Researcher: The target is a bacterial YgjP-like metallopeptidase domain-containing protein: MRKSKPKTKAALKTLINSWAQEIKVVPKQIRVQEMRNKWASCSTSGWISFSSDLLYKSRKFQDYVIIHELLHLKIPNHGKLFKSMMNAFCPNWERAEIIFNKNSPSNK

The starting nanobody, numbered sequentially along its chain, is: QVQLQESGGGLVEAGGSLRLSCLGSGLISNFSAVGWFRQAPGKEREFVASIFISDGAANYADSVKGRFTISRDNAKNTVYLQMSSLKPEDTAVYYCAGDLKSGREVWGQGTQVTVSS

Predicted structure:
């Protein structure tokens, strides 16, 4: 059962960790901070940052951004396997992807 | 060049079991993940299960959770799909696919699984 939309950075980190457990990935560090031109970033070493502006977006968009970046810890490319797992965790994710690509935090 | 080849498909009665194999022509440690997909007649290809090669963690489609198990054997360069409690709706061509760490996607040719009622 999914909880209501997080309203604080701490609650957003809890949501991120919940998704990490469900996807079975282990980030080394999760940061929620101001970010100008992206909703999230991920390094190959396991560090992940998320824009604090996600707090003002829908729960569906939050889930999409979180799942997308966490999955990159294990699958670096947007091939069929990546897209299929995105669809399994986040059905109808393509609408969120359009928003993700068109809107950056600095453009809100 | 790494290739994937499926085997183990066939005809099985409902309630039965079947084990599919996905053999890599090169080291499967070159993959970040390997997965199984299936396509029934008239339907789109759908995700079944995946395994992260680095640590063996697995993910499953809801329709197969508790009935199918994906696993890997790095020494044999093989990924397995153990299917149990099979249903007629599991009838499909099953494909193995992998995402190489280098970024290239590799697919097998498919193996037919037919579950009779």
């Amino acid at each position: 059962m999914r909880k209501s939309k997080p309203k604080t950075k701490a609650a957003l980190k809890t949501l991120i960790n919940s998704w990490a457990q469900e996807i079975k990935v282990v980030p080394k560090q999760i940061r929620v901070q101001e970010m100008r031109n992206k909703w999230a970033s991920c390094s190959t070493s396991g560090w992940i940052s998320f824009s604090s502006d996600l707090l003002y977006k829908s729960r569906k968009f939050q889930d999409y951004v979180i799942i997308h970046e966490l999955l990159h810890l294990k699958i670096p490319n947007h091939g069929k396997l990546f897209k299929s797992m995105m669809n399994a965790f986040c059905p109808n994710w393509e609408r969120a992807e359009i928003i993700f690509n068109k809107n950056s935090p600095s453009n809100k | 060049q790494v290739q994937l080849q499926e085997s183990g498909g066939g005809l099985v009665e409902a309630g039965g079991s079947l084990r599919l194999s996905c053999l890599g022509s090169g080291l499967i440690s070159n993959f970040s993940a390997v997965g199984w997909f299936r396509q029934a007649p008239g339907k789109e290809r759908e995700f079944v299960a995946s395994i992260f090669i680095s640590d063996g963690a697995a993910n499953y489609a809801d329709s197969v959770k508790g009935r199918f198990t994906i696993s890997r054997d790095n020494a044999k360069n093989t990924v397995y799909l153990q299917m149990s409690s099979l249903k007629p709706e599991d009838t499909a061509v099953y494909y193995c696919a992998g995402d190489l760490k280098s970024g290239r996607e590799v697919w097998g040719q498919g193996t037919q699984v037919t579950v009779s009622s």

How does it sit?

Modeller: All structures and outcomes here are computed, with no experimental check. In CDR2, F52 lies against target V25, L71, K74, I75 and M85, while D55 forms a salt bridge with target K74. Framework F37 and F47 cover the target helix bearing K80, L81, S84 and M85, and CDR3 reaches target I75, G79 and K80.

Researcher: What does D55L do in CDR2?

Modeller: It is predicted to diminish binding sharply. Leucine cannot form aspartate's salt bridge with target K74, which may explain why no reliable pose emerges.

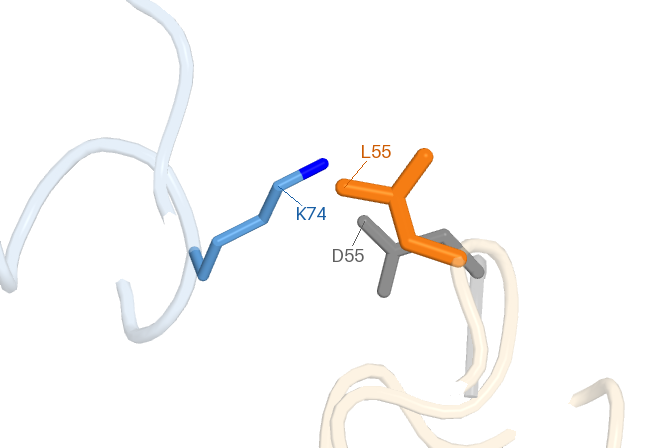
D55L beside target K74, with the old side chain gray, the new one orange and target residues blue. These views use one predicted model apiece and draw its polar contacts as dashes; the text counts only contacts that most of the models share.

Researcher: And S32Q/V34F in CDR1, with D99F in CDR3?

Modeller: The modelled interface improves, making this the parent sequence. D99 touched target I75; F99 instead rests against target K80 and L81, plausibly suiting their nonpolar carbons. Q32 only grazes the target, and F34 makes no lasting contact. Binder F52 gains target L81 and binder K65 pairs with target E22, though binder S54 loses its hydrogen bond to target K74. This design alone cannot apportion credit.

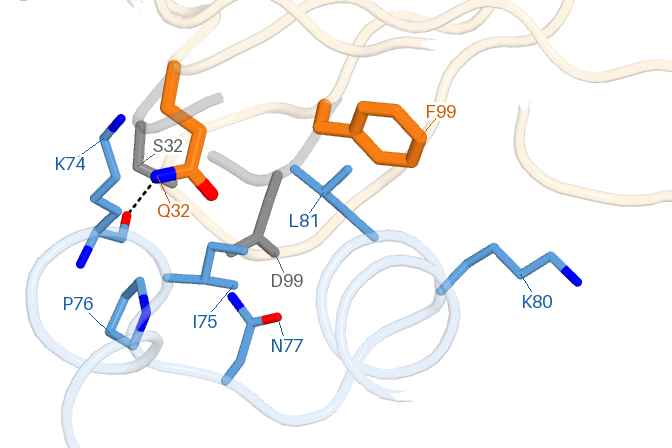
D99F and S32Q near target I75, P76, K80 and L81.

Researcher: What about S50N/F99L/E105D?

Modeller: That is expected to be a much weaker binder, with no dependable pose. The mutations shorten F99 and E105, both neighbours of target K80, and enlarge S50 beside target L81 and M85. Any could be responsible.

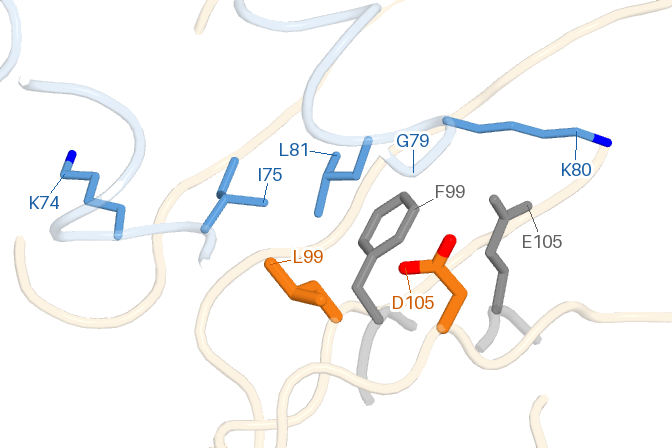
F99L and E105D near target K80 and L81.

Researcher: Suppose F99D alone restores the aspartate?

Modeller: It is predicted to destabilize the complex severely. The ring against target K80 and L81 is gone, and the pose becomes uncertain. Q32 and F34 apparently cannot sustain the gain without it.

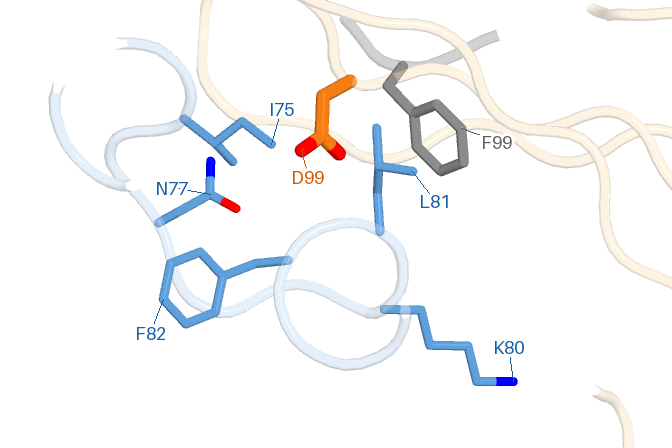
F99D near target I75, K80 and L81.

Researcher: How does F52W/S102A/G103N fare?

Modeller: It is computed to be highly unfavorable, with no settled placement. F52 sat among target K74, I75, L81 and M85, where tryptophan may be too bulky. However, the two CDR3 mutations, at positions skimming target N77, could contribute.

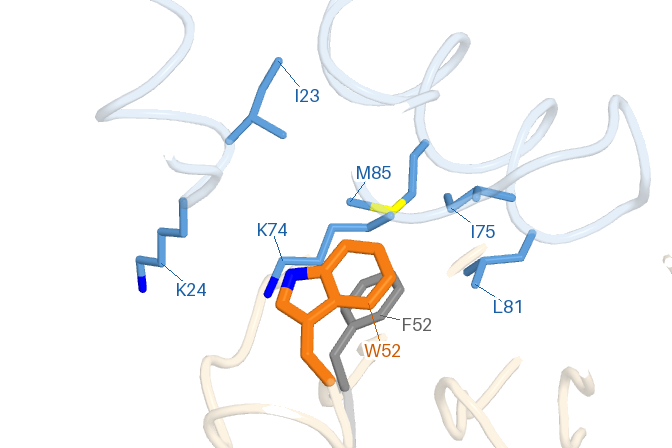
F52W among target K74, I75, L81 and M85.

Researcher: And D55S/F99N/K101L?

Modeller: The modelled interface deteriorates greatly, leaving no trustworthy pose. In this parent sequence, D55 and K101 only brush the target, so replacing the F99 ring with a small polar amide is the likeliest cause, though unproven.

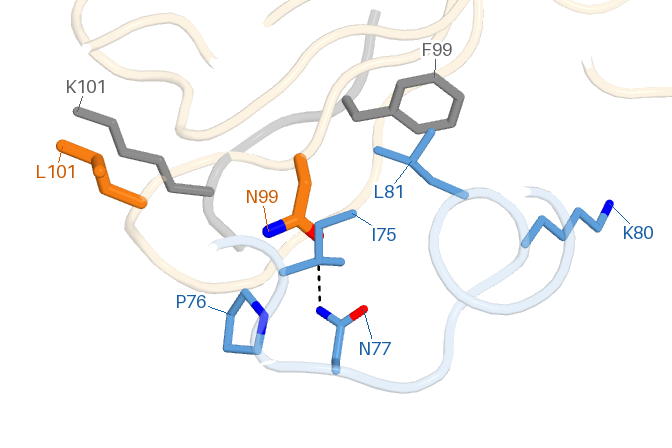
F99N and K101L near target P76, N77, K80 and L81.

Researcher: What happens with F34A?

Modeller: It is predicted to diminish binding. Neither residue keeps a target contact, yet binder F52 loses target L81 while binder F37 gains target K80. The larger side chain may support the binding surface from within the nanobody.

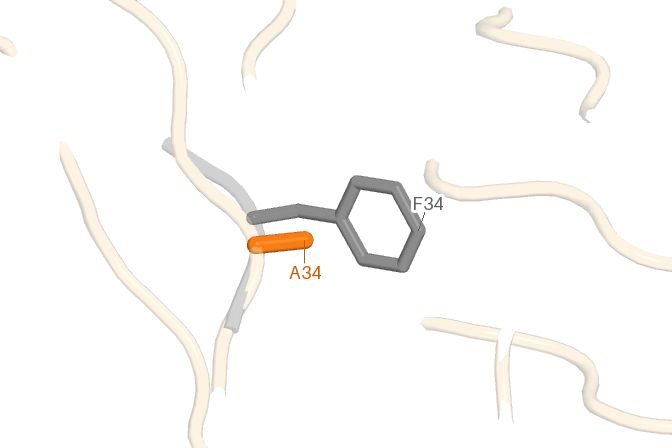
F34A, with no target residue close enough to draw.

Researcher: What of S50G/F52Y/A57V, all in CDR2?

Modeller: This design is expected to be a far weaker binder and has no convincing pose. Tyrosine adds a hydroxyl to a ring lying against nonpolar target I75, L81 and M85, which could be costly. S50 and A57 had only marginal contacts, but their mutations might reshape the loop.

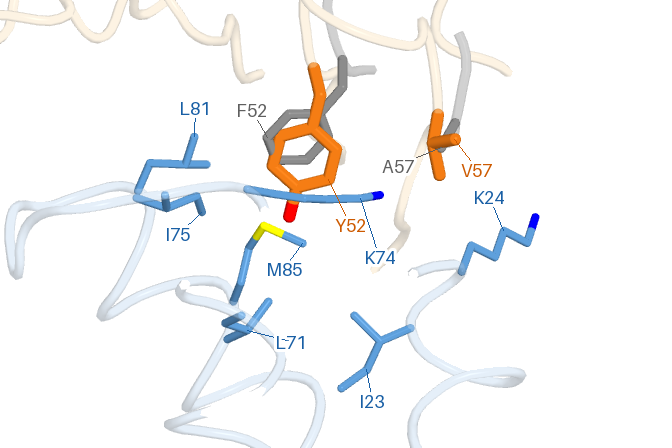
F52Y and A57V near target K24, K74, I75, L81 and M85.

Researcher: And F52D/A58E/E105Q?

Modeller: Those mutations are predicted to destabilize the complex greatly, and its arrangement becomes unclear. Aspartate probably suits the greasy surroundings of F52 poorly. A58, whose backbone hydrogen-bonds to target K24, also changes, and E105 loses its charge beside target K80, so the causes are entangled.

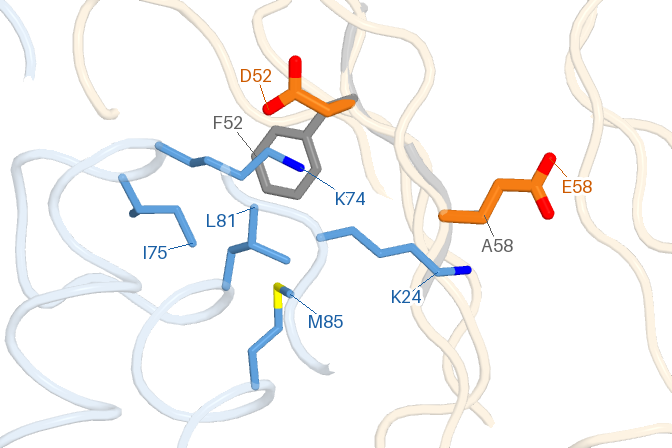
F52D and A58E, laid onto the parent sequence's pose, near target K24, K74, I75 and M85.

Researcher: How about F99Q by itself?

Modeller: It is computed to be strongly unfavorable, without a credible pose. Glutamine is neutral, so aspartate's charge cannot be the whole story here. Target K80 and L81 seem to prefer a broad nonpolar face.

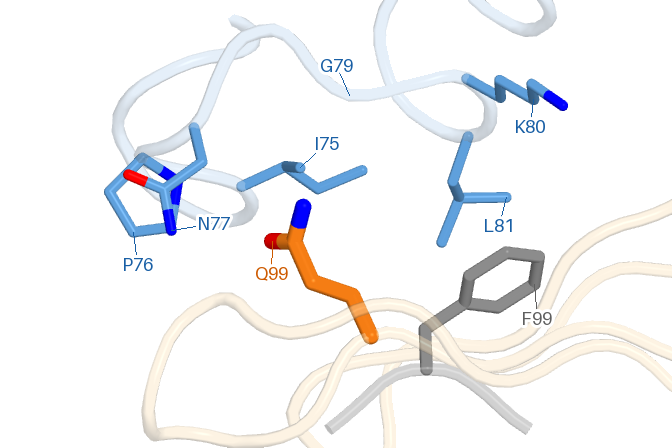
F99Q near target I75, K80 and L81.

Researcher: What does G103S do in CDR3?

Modeller: The modelled interface is essentially unchanged in quality. Serine rests against target N77, which glycine only grazed, but that contact brings no evident benefit. The parent sequence keeps glycine.

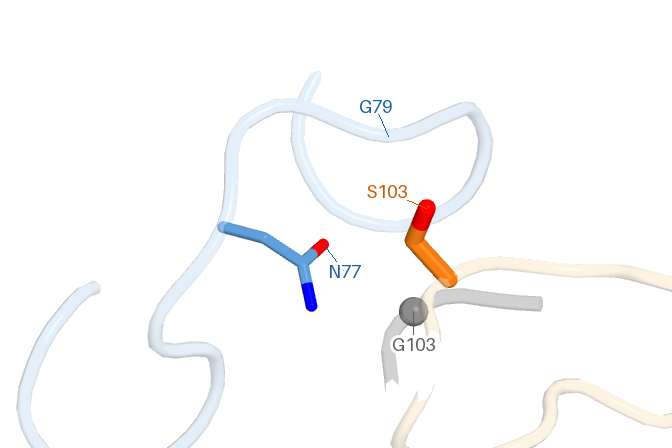
G103S near target N77 and G79.

Researcher: And N30S/F34M/F99Q?

Modeller: Together they are predicted to diminish binding heavily, with no pose to rely on. N30 and F34 had no persistent target contacts. F99Q alone has a similar effect, so we learn little about the CDR1 mutations.

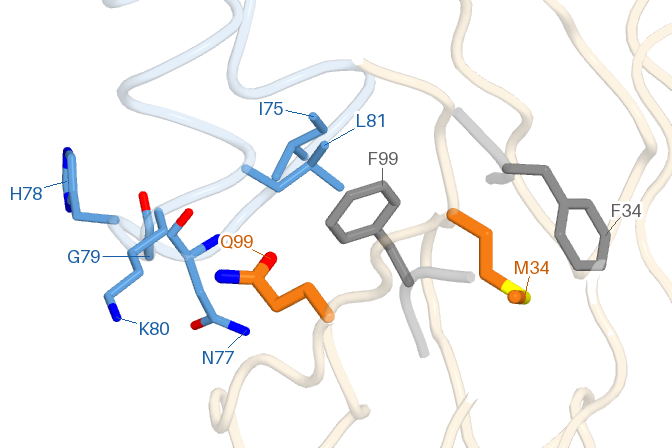
F99Q and F34M, with target I75, N77, K80 and L81.

Researcher: What comes of S50W/K101H/G103T?

Modeller: The design is expected to be a weaker binder. W50 spreads across target L81, S84, M85 and A88, T103 meets target G79, and H101 stays peripheral. However, binder F37 and F47 both lose target S84, and F47 also loses target M85. Tryptophan may simply displace useful framework contacts, though its effect is not isolated.

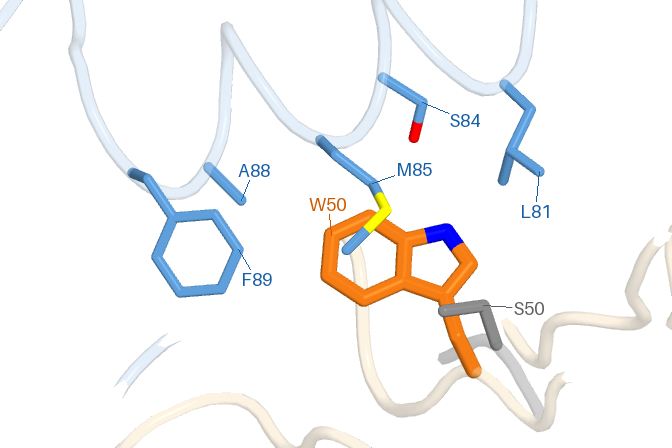
S50W against target L81, S84, M85 and A88.

Researcher: What about A33V in CDR1?

Modeller: It is computed to be very unfavorable, and no firm pose remains. Alanine only skimmed target L81, so the contacts offer little explanation. A branched side chain may crowd the interface or disturb the loop.

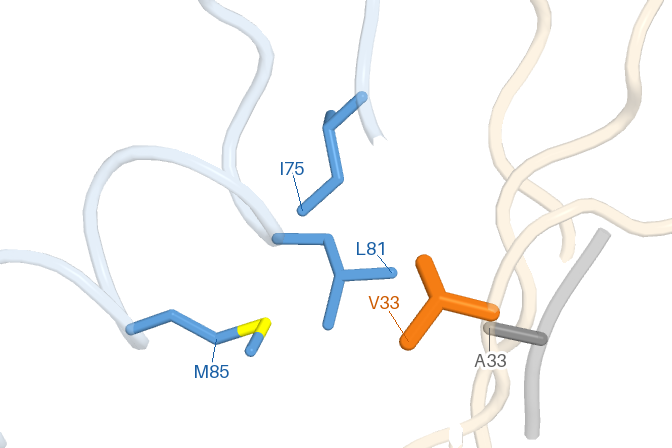
A33V near target I75, L81 and M85.

Researcher: And N59F in CDR2?

Modeller: It is predicted to boost binding substantially and becomes the parent sequence. Asparagine hydrogen-bonded to the backbone of target I23 and touched target M85 and F89. Phenylalanine gives up that bond but nestles among target I23, K24, K74, M85 and F89, apparently filling a hollow lined by hydrophobic residues and lysine stems. Binder A57 gains target K24 and binder F37 gains target K80, while binder K65 and W107 lose target E22 and K80, respectively.

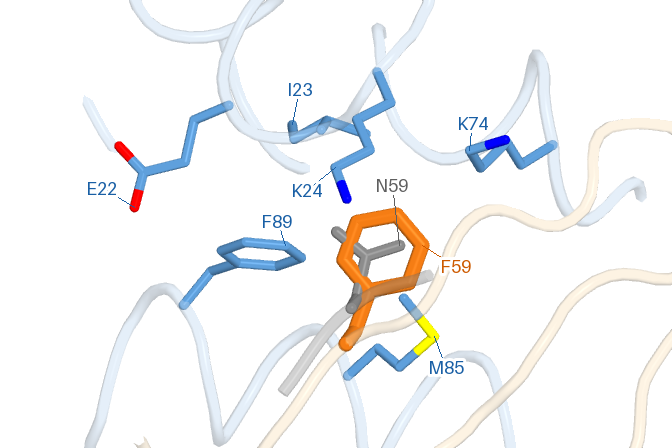
N59F among target I23, K24, K74, M85 and F89.

Researcher: How does Q32S/F59N/F99E compare?

Modeller: The modelled interface deteriorates drastically, with no reliable placement. Q32 was marginal, but this design removes both the F59 ring beside target M85 and F89 and the F99 ring beside target K80 and L81. Those losses probably dominate.

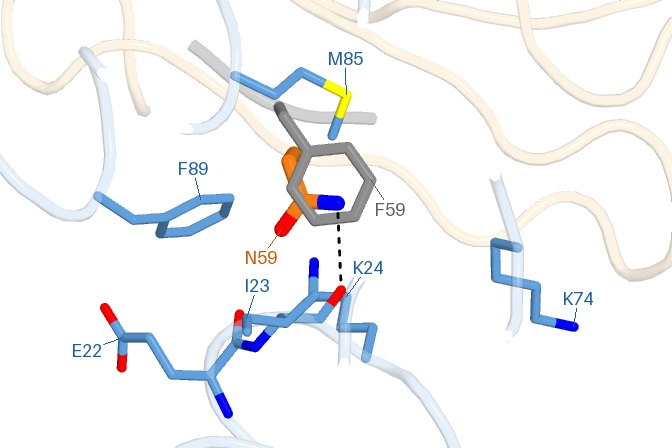
F59N near target I23, K24, M85 and F89.

Researcher: And F59Q alone?

Modeller: It is predicted to destabilize the complex considerably. Glutamine recovers the hydrogen bond to target I23's backbone and still touches target M85, but loses target K24, K74 and F89. Binder K65 pairs with target E22 again, although binder D62 brings a like charge close to it. Filling this hollow appears to matter more than the hydrogen bond.

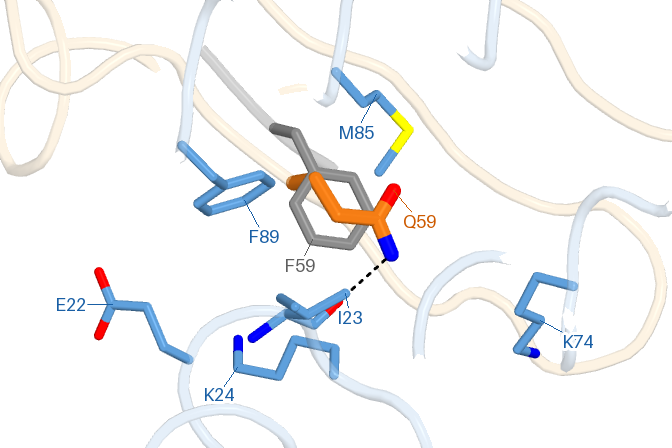
F59Q near target E22, I23, M85 and F89.

Researcher: What about A33S/A57V/F99I?

Modeller: That is expected to be a much weaker binder, lacking a dependable pose. A33 skimmed target L81, A57 lay against target K24, and F99 covered target K80 and L81. Isoleucine may substitute poorly for a flat ring, but either alanine mutation could also matter.

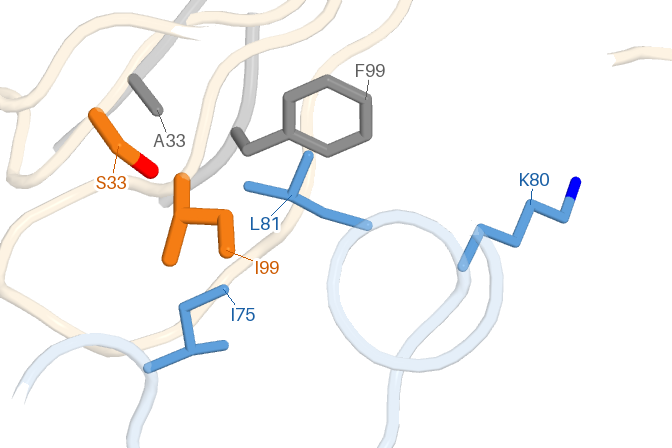
F99I and A33S near target I75, K80 and L81.

Researcher: Which design is best overall?

Modeller: The one carrying S32Q/V34F/N59F/D99F: QVQLQESGGGLVEAGGSLRLSCLGSGLISNFQAFGWFRQAPGKEREFVASIFISDGAAFYADSVKGRFTISRDNAKNTVYLQMSSLKPEDTAVYYCAGFLKSGREVWGQGTQVTVSS

It is expected to be a far stronger binder than the starting design, though its predicted interface is only moderately confident.

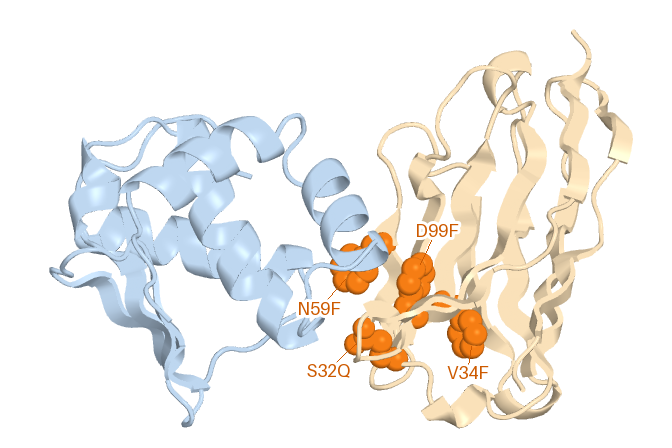
The final complex, with the target pale blue, the binder pale orange and side chains differing from the start as orange spheres.

Researcher: So what does this target want from a binder?

Modeller: The predictions favor phenylalanine at three binder positions: 59 among target I23, K24, K74, M85 and F89; 99 against target K80 and L81; and 52 against target K74, I75, L81 and M85. Single mutations support the first two, whereas 52 changes only in combinations. Framework F37 and F47 cover the helix around target S84, D55 supplies an acidic partner for target K74, and the A58 backbone and E105 hydrogen-bond to target K24 and K80, respectively.

The predictions also favor a small residue at binder position 33 and a bulky one at 34, while 103 tolerates glycine or serine. They argue against polar replacements at 59 or 99, leucine at 55 and, more tentatively, bulk at 50 that displaces the framework from the target helix.